The target is a PqqD family protein from Eubacteriales, possibly a single domain of it.

Target sequence: MRTNKDFVKRNIGGENILVAVGDASQIFNGMISLNTVASFIWDNVDECGDVDKLVKRVLETFEIDEETARKDVEGFTGEFMQLGMIIEN

Starting nanobody, numbered sequentially along the chain: QVQLVESGGALVQPGGSLRLSCAASGFTVTTGYMRWYRQAPGKEREWVAGMIASLNSISYEDSVKGRFTISRDDARNTVYLQMNSLKPEDTAVYYCNVYRGRQYWGQGTQVTVSS

Predicted complex (target, then binder):
Amino acid sequence: MRTNKDFVKRNIGGENILVAVGDASQIFNGMISLNTVASFIWDNVDECGDVDKLVKRVLETFEIDEETARKDVEGFTGEFMQLGMIIEN
Amino acid sequence: QVQLVESGGALVQPGGSLRLSCAASGFTVTTGYMRWYRQAPGKEREWVAGMIASLNSISYEDSVKGRFTISRDDARNTVYLQMNSLKPEDTAVYYCNVYRGRQYWGQGTQVTVSS
């Protein structure tokens, strides 16, 4: 999996957002807010490439158990993929 | 099958309030990109508000900020648009929409703001 380059992450006023550009801007209006965990997952998708590596990186960074980390990673990557923000290799 | 059914459109006076409902079936409103659009007579359909519930992300078109609120009821699988301080220029057919790999549209509900 990799991030779709039609979505660009910015930090505005201390808030992490995705901004749709190119073709995605015809579907996505306004700014897309990311919470801390979603923002971290977004930043690590390209380097990690899969759920198992993302879960490991989340566990290294956050004080949470593996079950919670896996649920969050699977949930956010699944939704990102449904919205076309992450794409398969 | 994804379906969206809007309701709650009415005739109201300027300064009044309405709540529109969008009952969804075939998916849960906690997924996808839920949106409200509107189309005034003789104008193009325009985006009004959107929600990505899974990201807790909500956004509004500038002219409705502070007056309109998008929300949801997960138990009823329904999205709402609370419209306050209504103006004649808010008169339009309001459409519910969801993006889930493609767009799906409701039939629309008429809102008329007139004295």

Every structure and every effect on binding described here is computed, not measured.

## Y99A

The binder's Y99, in CDR3, rests against the target's I27, F28 and L83. Judged against the working design (the best so far, for now the starting nanobody), is Y99A one to keep or toss?

Toss it: predicted binding is far worse. The mutant has no reliable pose, so its contacts cannot be read. Alanine's methyl group probably leaves bare the hydrophobic patch that the ring covered.

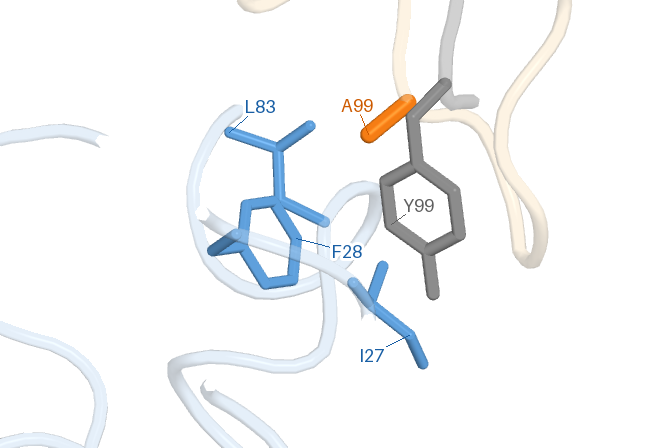
Y99A beside the target's I27, F28 and L83, with the old side chain in gray, the new one in orange and target residues in blue. Here and below, any dashes link polar atoms that lie close in one sampled model; the text follows the consensus of the predictions, so the two can differ.

## R35D

The binder's R35, in CDR1, hydrogen-bonds to the backbone of target I27. Does R35D compromise binding relative to the working design?

Yes, predicted binding falls. D35 only grazes target G30, and the binder shifts. Its Y33 now meets target G30, M31 and I32, while its Y33 and W47 lose their contacts with target N29, and its S54 stops packing on target E79. Aspartate cannot donate arginine's hydrogen bond, and its negative charge may sit poorly near backbone carbonyls.

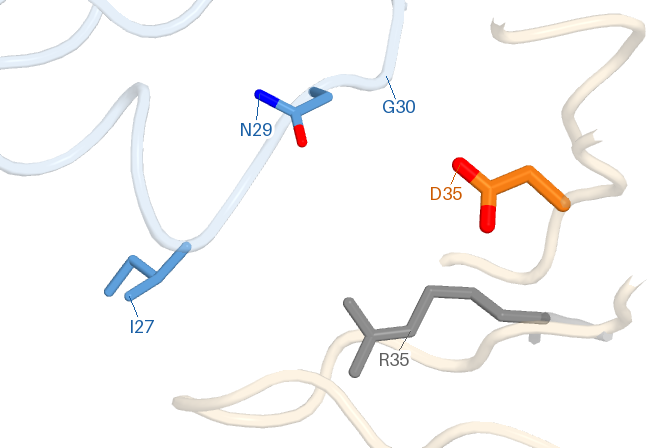
R35D with the target's I27, N29 and G30.

## G101S

The binder's G101, in CDR3, just brushes target Q82. How would you characterise the effect of G101S on binding?

Neutral: computed binding is about the same, and the working design stands. S101 forms a backbone-to-backbone hydrogen bond with target Q82, but that extra bond alone seems to be worth little.

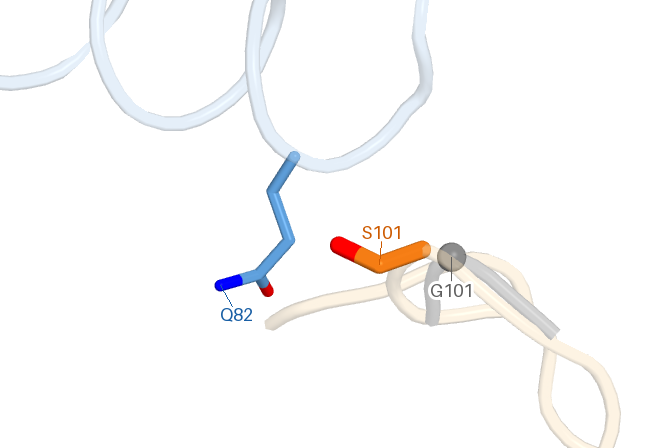
G101S next to the target's Q82.

## G32E

In CDR1, the backbone of the binder's G32 hydrogen-bonds to target E79. Does G32E hurt or help?

It hurts badly in the prediction, which yields no trustworthy complex. The substitution probably crowds a close backbone approach, and it brings a negative charge toward the target's already negative E79.

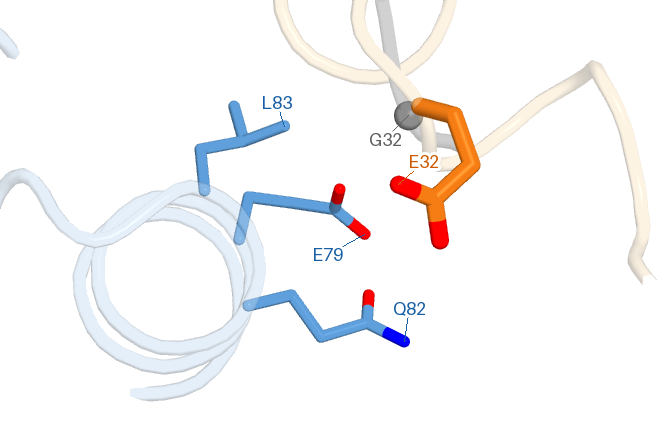
G32E with the target's E79, Q82 and L83.

## Y33W

The binder's Y33, also in CDR1, lies against target F28 and hydrogen-bonds to the backbone of target N29. Should Y33W be kept or tossed?

Tossed, since modelled binding worsens sharply. No dependable pose emerges. Tryptophan is still aromatic, but it is bulkier and lacks the hydroxyl, so it may neither fit the space nor reproduce the hydrogen bond.

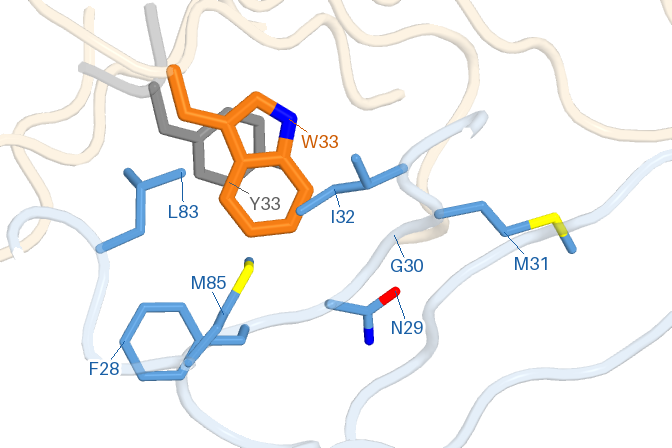
Y33W among the target's F28, N29, G30, M31, I32, L83 and M85.

## R35T and L55I

The binder's R35 bonds to the backbone of target I27, and its L55, in CDR2, packs against target F76 and F80. Do R35T and L55I together compromise binding?

No, the mutant is predicted to roughly match the working design, which stays as it is. I55 keeps both phenylalanine contacts, while T35 has no lasting contact. The binder shifts: its Y37 hydrogen-bonds to target N29, its W47 moves from target N29 to M31, and its Y33 gives up the bond to target N29 and packs on target I32. Its S54 also stops packing on target E79.

R35's hydrogen bond therefore looks dispensable, at least in this pairing. R35D may have suffered from its charge or from a lack of equally useful replacement contacts.

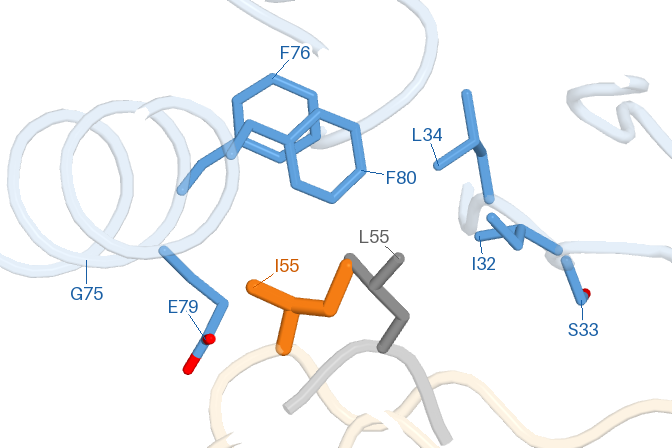
L55I with the target's I32, S33, L34, G75, F76, E79 and F80.

## Y99K

Y99K puts a long, flexible side chain where the binder's tyrosine covers target I27, F28 and L83. What is its effect on binding?

Strongly unfavourable, by the computation, and the mutant finds no convincing placement. Lysine has length but no broad flat face, and its charge is likely unwelcome on these nonpolar residues.

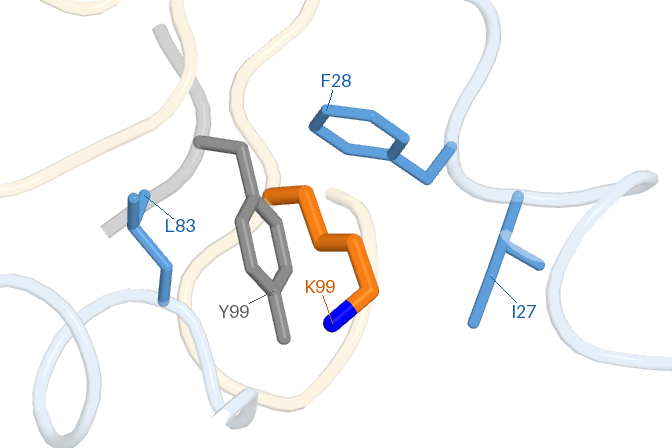
Y99K beside the target's I27, F28 and L83.

## S54F and L55R

In CDR2, the binder's S54 touches and hydrogen-bonds to target E79, and its L55 sits on target F76 and F80. Do S54F and L55R hurt or help?

Together they hurt: expected binding is far worse, and the pose is too uncertain to interpret. Pushing a charged arginine against phenylalanines is a plausible cause, but F54 also gives up serine's hydroxyl, and the two effects cannot be separated.

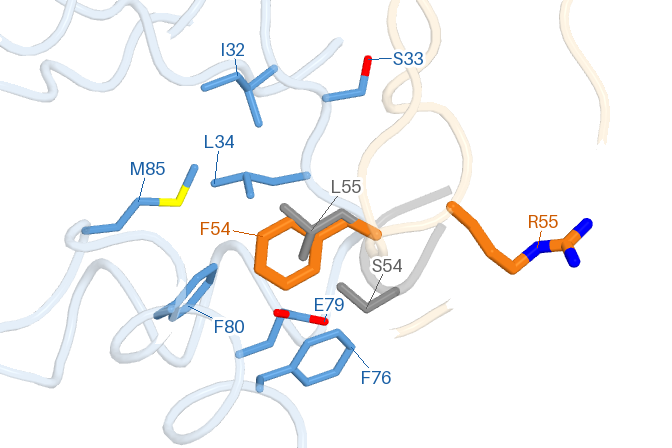
S54F and L55R laid onto the earlier design's pose, with the target's I32, S33, L34, F76, E79, F80 and M85.

## I52E

The binder's I52, in CDR2, nestles against target F28, I32 and L83. Is I52E a substitution to keep or toss?

Toss it, as predicted binding drops steeply and no credible pose remains. Glutamate would probably have to shed its water among hydrophobic side chains that offer its charge no partner.

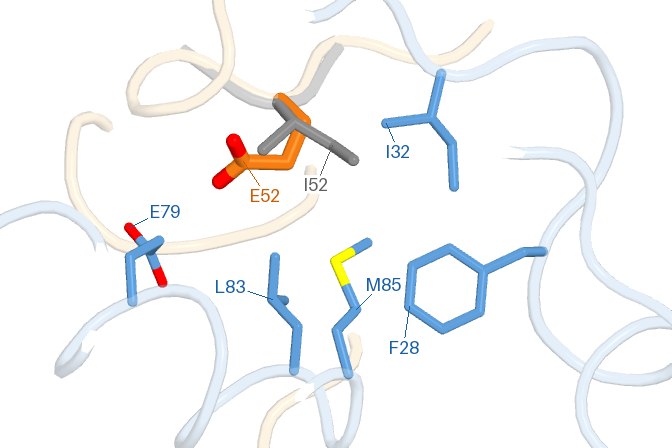
I52E laid onto the earlier design's pose, with the target's F28, I32, E79, L83 and M85.

## Y33F and L55D

The binder's Y33 contacts target F28 and the backbone of target N29, while its L55 contacts target F76 and F80. Do Y33F and L55D compromise binding?

Yes, severely, according to the model, which cannot place the mutant with confidence. Y33F removes a hydroxyl, and L55D sets a charge against aromatic rings. The latter looks the harsher change, but this pair does not show which is responsible.

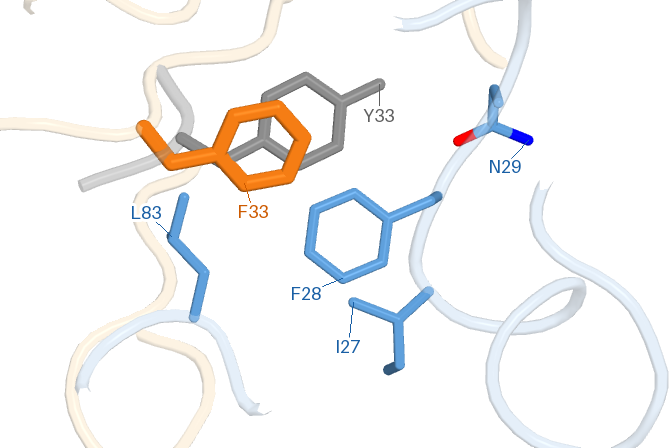
Y33F laid onto the earlier design's pose, with the target's I27, F28, N29 and L83.

## Y99V

Y99V offers a branched hydrophobic side chain to target I27, F28 and L83, the partners of the binder's tyrosine. How does it affect binding?

Very unfavourably: computed binding suffers greatly, with no reliable complex to inspect. Being nonpolar is apparently not enough here. Alongside alanine and lysine, valine suggests that the patch needs the reach and flat shape of a ring.

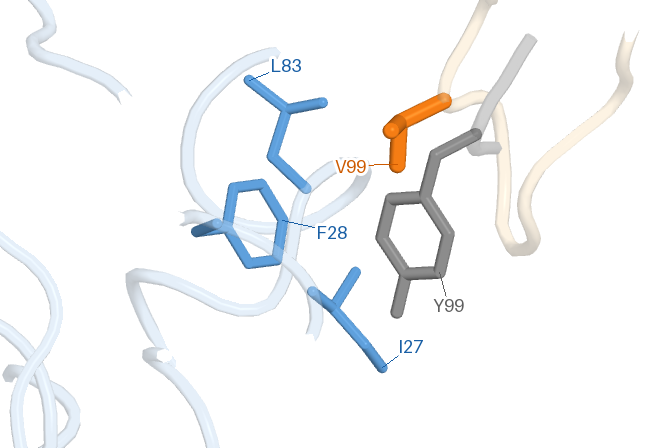
Y99V beside the target's I27, F28 and L83.

## S57N and Y99M

The binder's S57, in CDR2, fits against target I32 and S33 and hydrogen-bonds to the latter's backbone. Its Y99 covers target I27, F28 and L83. Do S57N and Y99M hurt or help?

They are predicted to hurt a great deal, and the binding mode is unresolved. Losing the ring at position 99 could be sufficient, given the other mutants there, so this says little about asparagine at position 57.

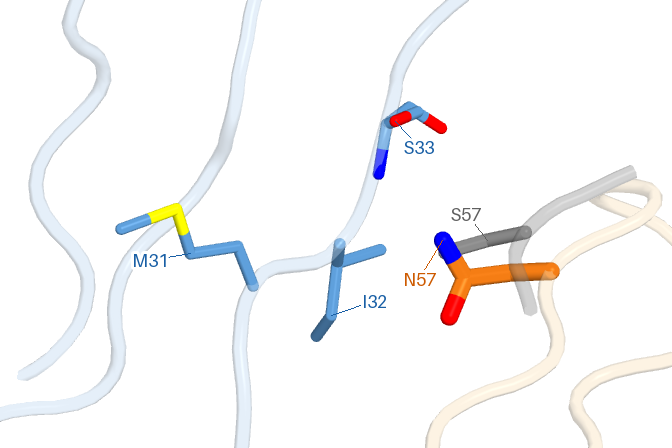
S57N with the target's M31, I32 and S33.

## S57W

S57W alone replaces the binder's small serine, which lies along target I32 and S33, with the largest side chain available. Keep it or toss it?

Toss it: modelled binding is far worse, and no firm pose is found. Serine sits close enough to bond to the target's backbone, so there is probably no room for an indole ring.

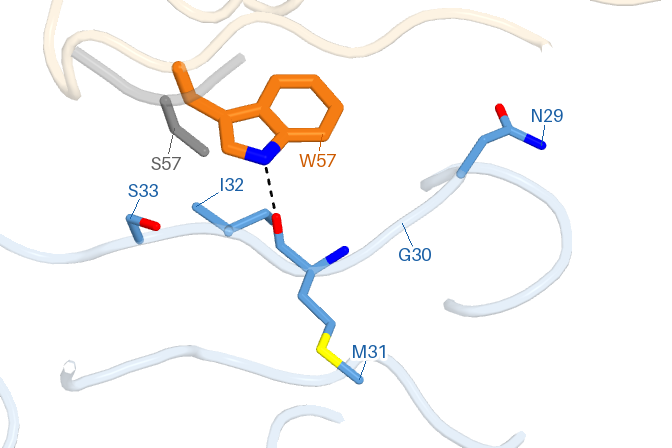
S57W with the target's N29, G30, M31, I32 and S33.

## S54R

The binder's S54 packs against target E79 and hydrogen-bonds to it. Does S54R compromise binding relative to the working design?

No, it is a predicted improvement, and this mutant becomes the working design. R54 loses the hydrogen bond but stretches along the target's helix, against G75, F76 and E79. The wider contact probably accounts for the gain. A positive charge near target E79 may also help, although no salt bridge is seen.

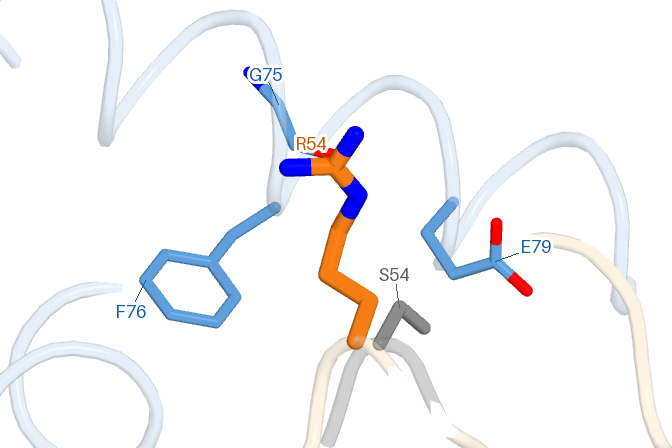
S54R against the target's G75, F76 and E79.

## S59N and G101R

The binder's S59, in CDR2, only skims target N29, G30 and M31, and its G101 hardly reaches target Q82. With R54 in place, what do S59N and G101R do to binding?

The effect is favourable: computed binding improves, and both substitutions join the working design. N59 packs against target G30 and hydrogen-bonds to the backbone of target M31. R101 leans on target Q82 and forms a backbone-to-backbone bond with it.

G101S made that same bond without benefit, so the gain more likely comes from R101's packing, from N59, or from both. Neither substitution is tested alone.

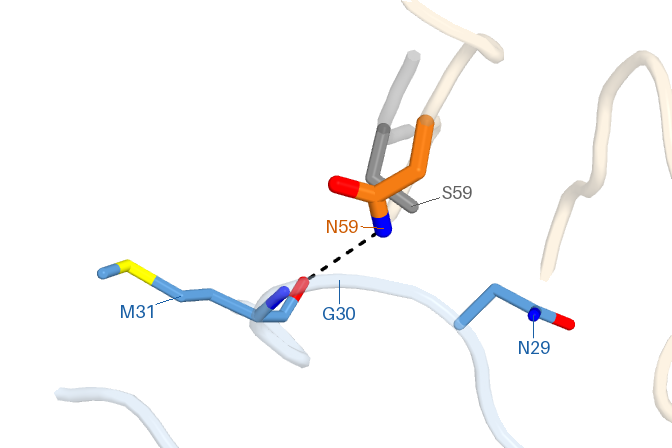
S59N with the target's N29, G30 and M31.

## L55F

In the working design, the binder's L55 touches target L34, F76 and F80. Does L55F hurt or help?

It helps, with better predicted binding, and is carried forward. F55 retains those partners and adds target I32, A38, E79, L83 and M85, while its backbone hydrogen-bonds to that of target N35. Next door, the binder's R54 gains a bond from its own backbone to target N35 and another to the backbone of target G75.

In exchange, the binder's I52 lets go of target F28 and I32, and its N59 no longer packs on target G30. The ring seems to fill a largely hydrophobic pocket that leucine only partly occupied, outweighing those losses.

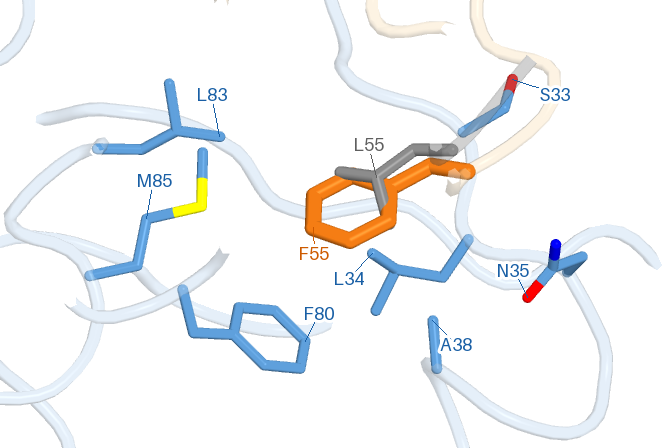
L55F among the target's S33, L34, N35, A38, F80, L83 and M85.

## What the target wants

The best design carries S54R, L55F, S59N and G101R. It has a confidently modelled interface and is predicted to bind far better than the starting nanobody.

Final sequence: QVQLVESGGALVQPGGSLRLSCAASGFTVTTGYMRWYRQAPGKEREWVAGMIARFNSINYEDSVKGRFTISRDDARNTVYLQMNSLKPEDTAVYYCNVYRRRQYWGQGTQVTVSS

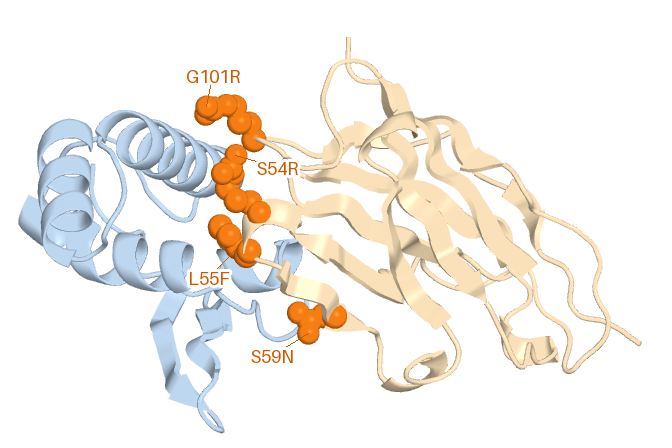
The final complex, with the target in pale blue, the binder in pale orange and the side chains that differ from the start as orange spheres.

The predictions favour aromatic rings on two hydrophobic sites: the binder's F55 in the pocket around target L34, F76 and F80, and its Y99 across target I27, F28 and L83. They also favour keeping the binder's nonpolar I52 by target L83 and its Y33 against target F28 and N29.

Where the binder runs close to the target, they favour small residues: G32 at target E79 and S57 at target S33. Longer polar side chains suit the margins, with R54 along the target's helix and, as a pair, N59 at target M31 and R101 at target Q82. The binder's unchanged R100 also bonds to target Q82 in the final model, while its R35 appears replaceable in some settings.

The computed results argue against losing the ring at binder position 99, placing tryptophan at 33 or 57, and adding acidic residues at 32, 35 or 52. Charge at 55 also looks best avoided, though it is only tried alongside other substitutions.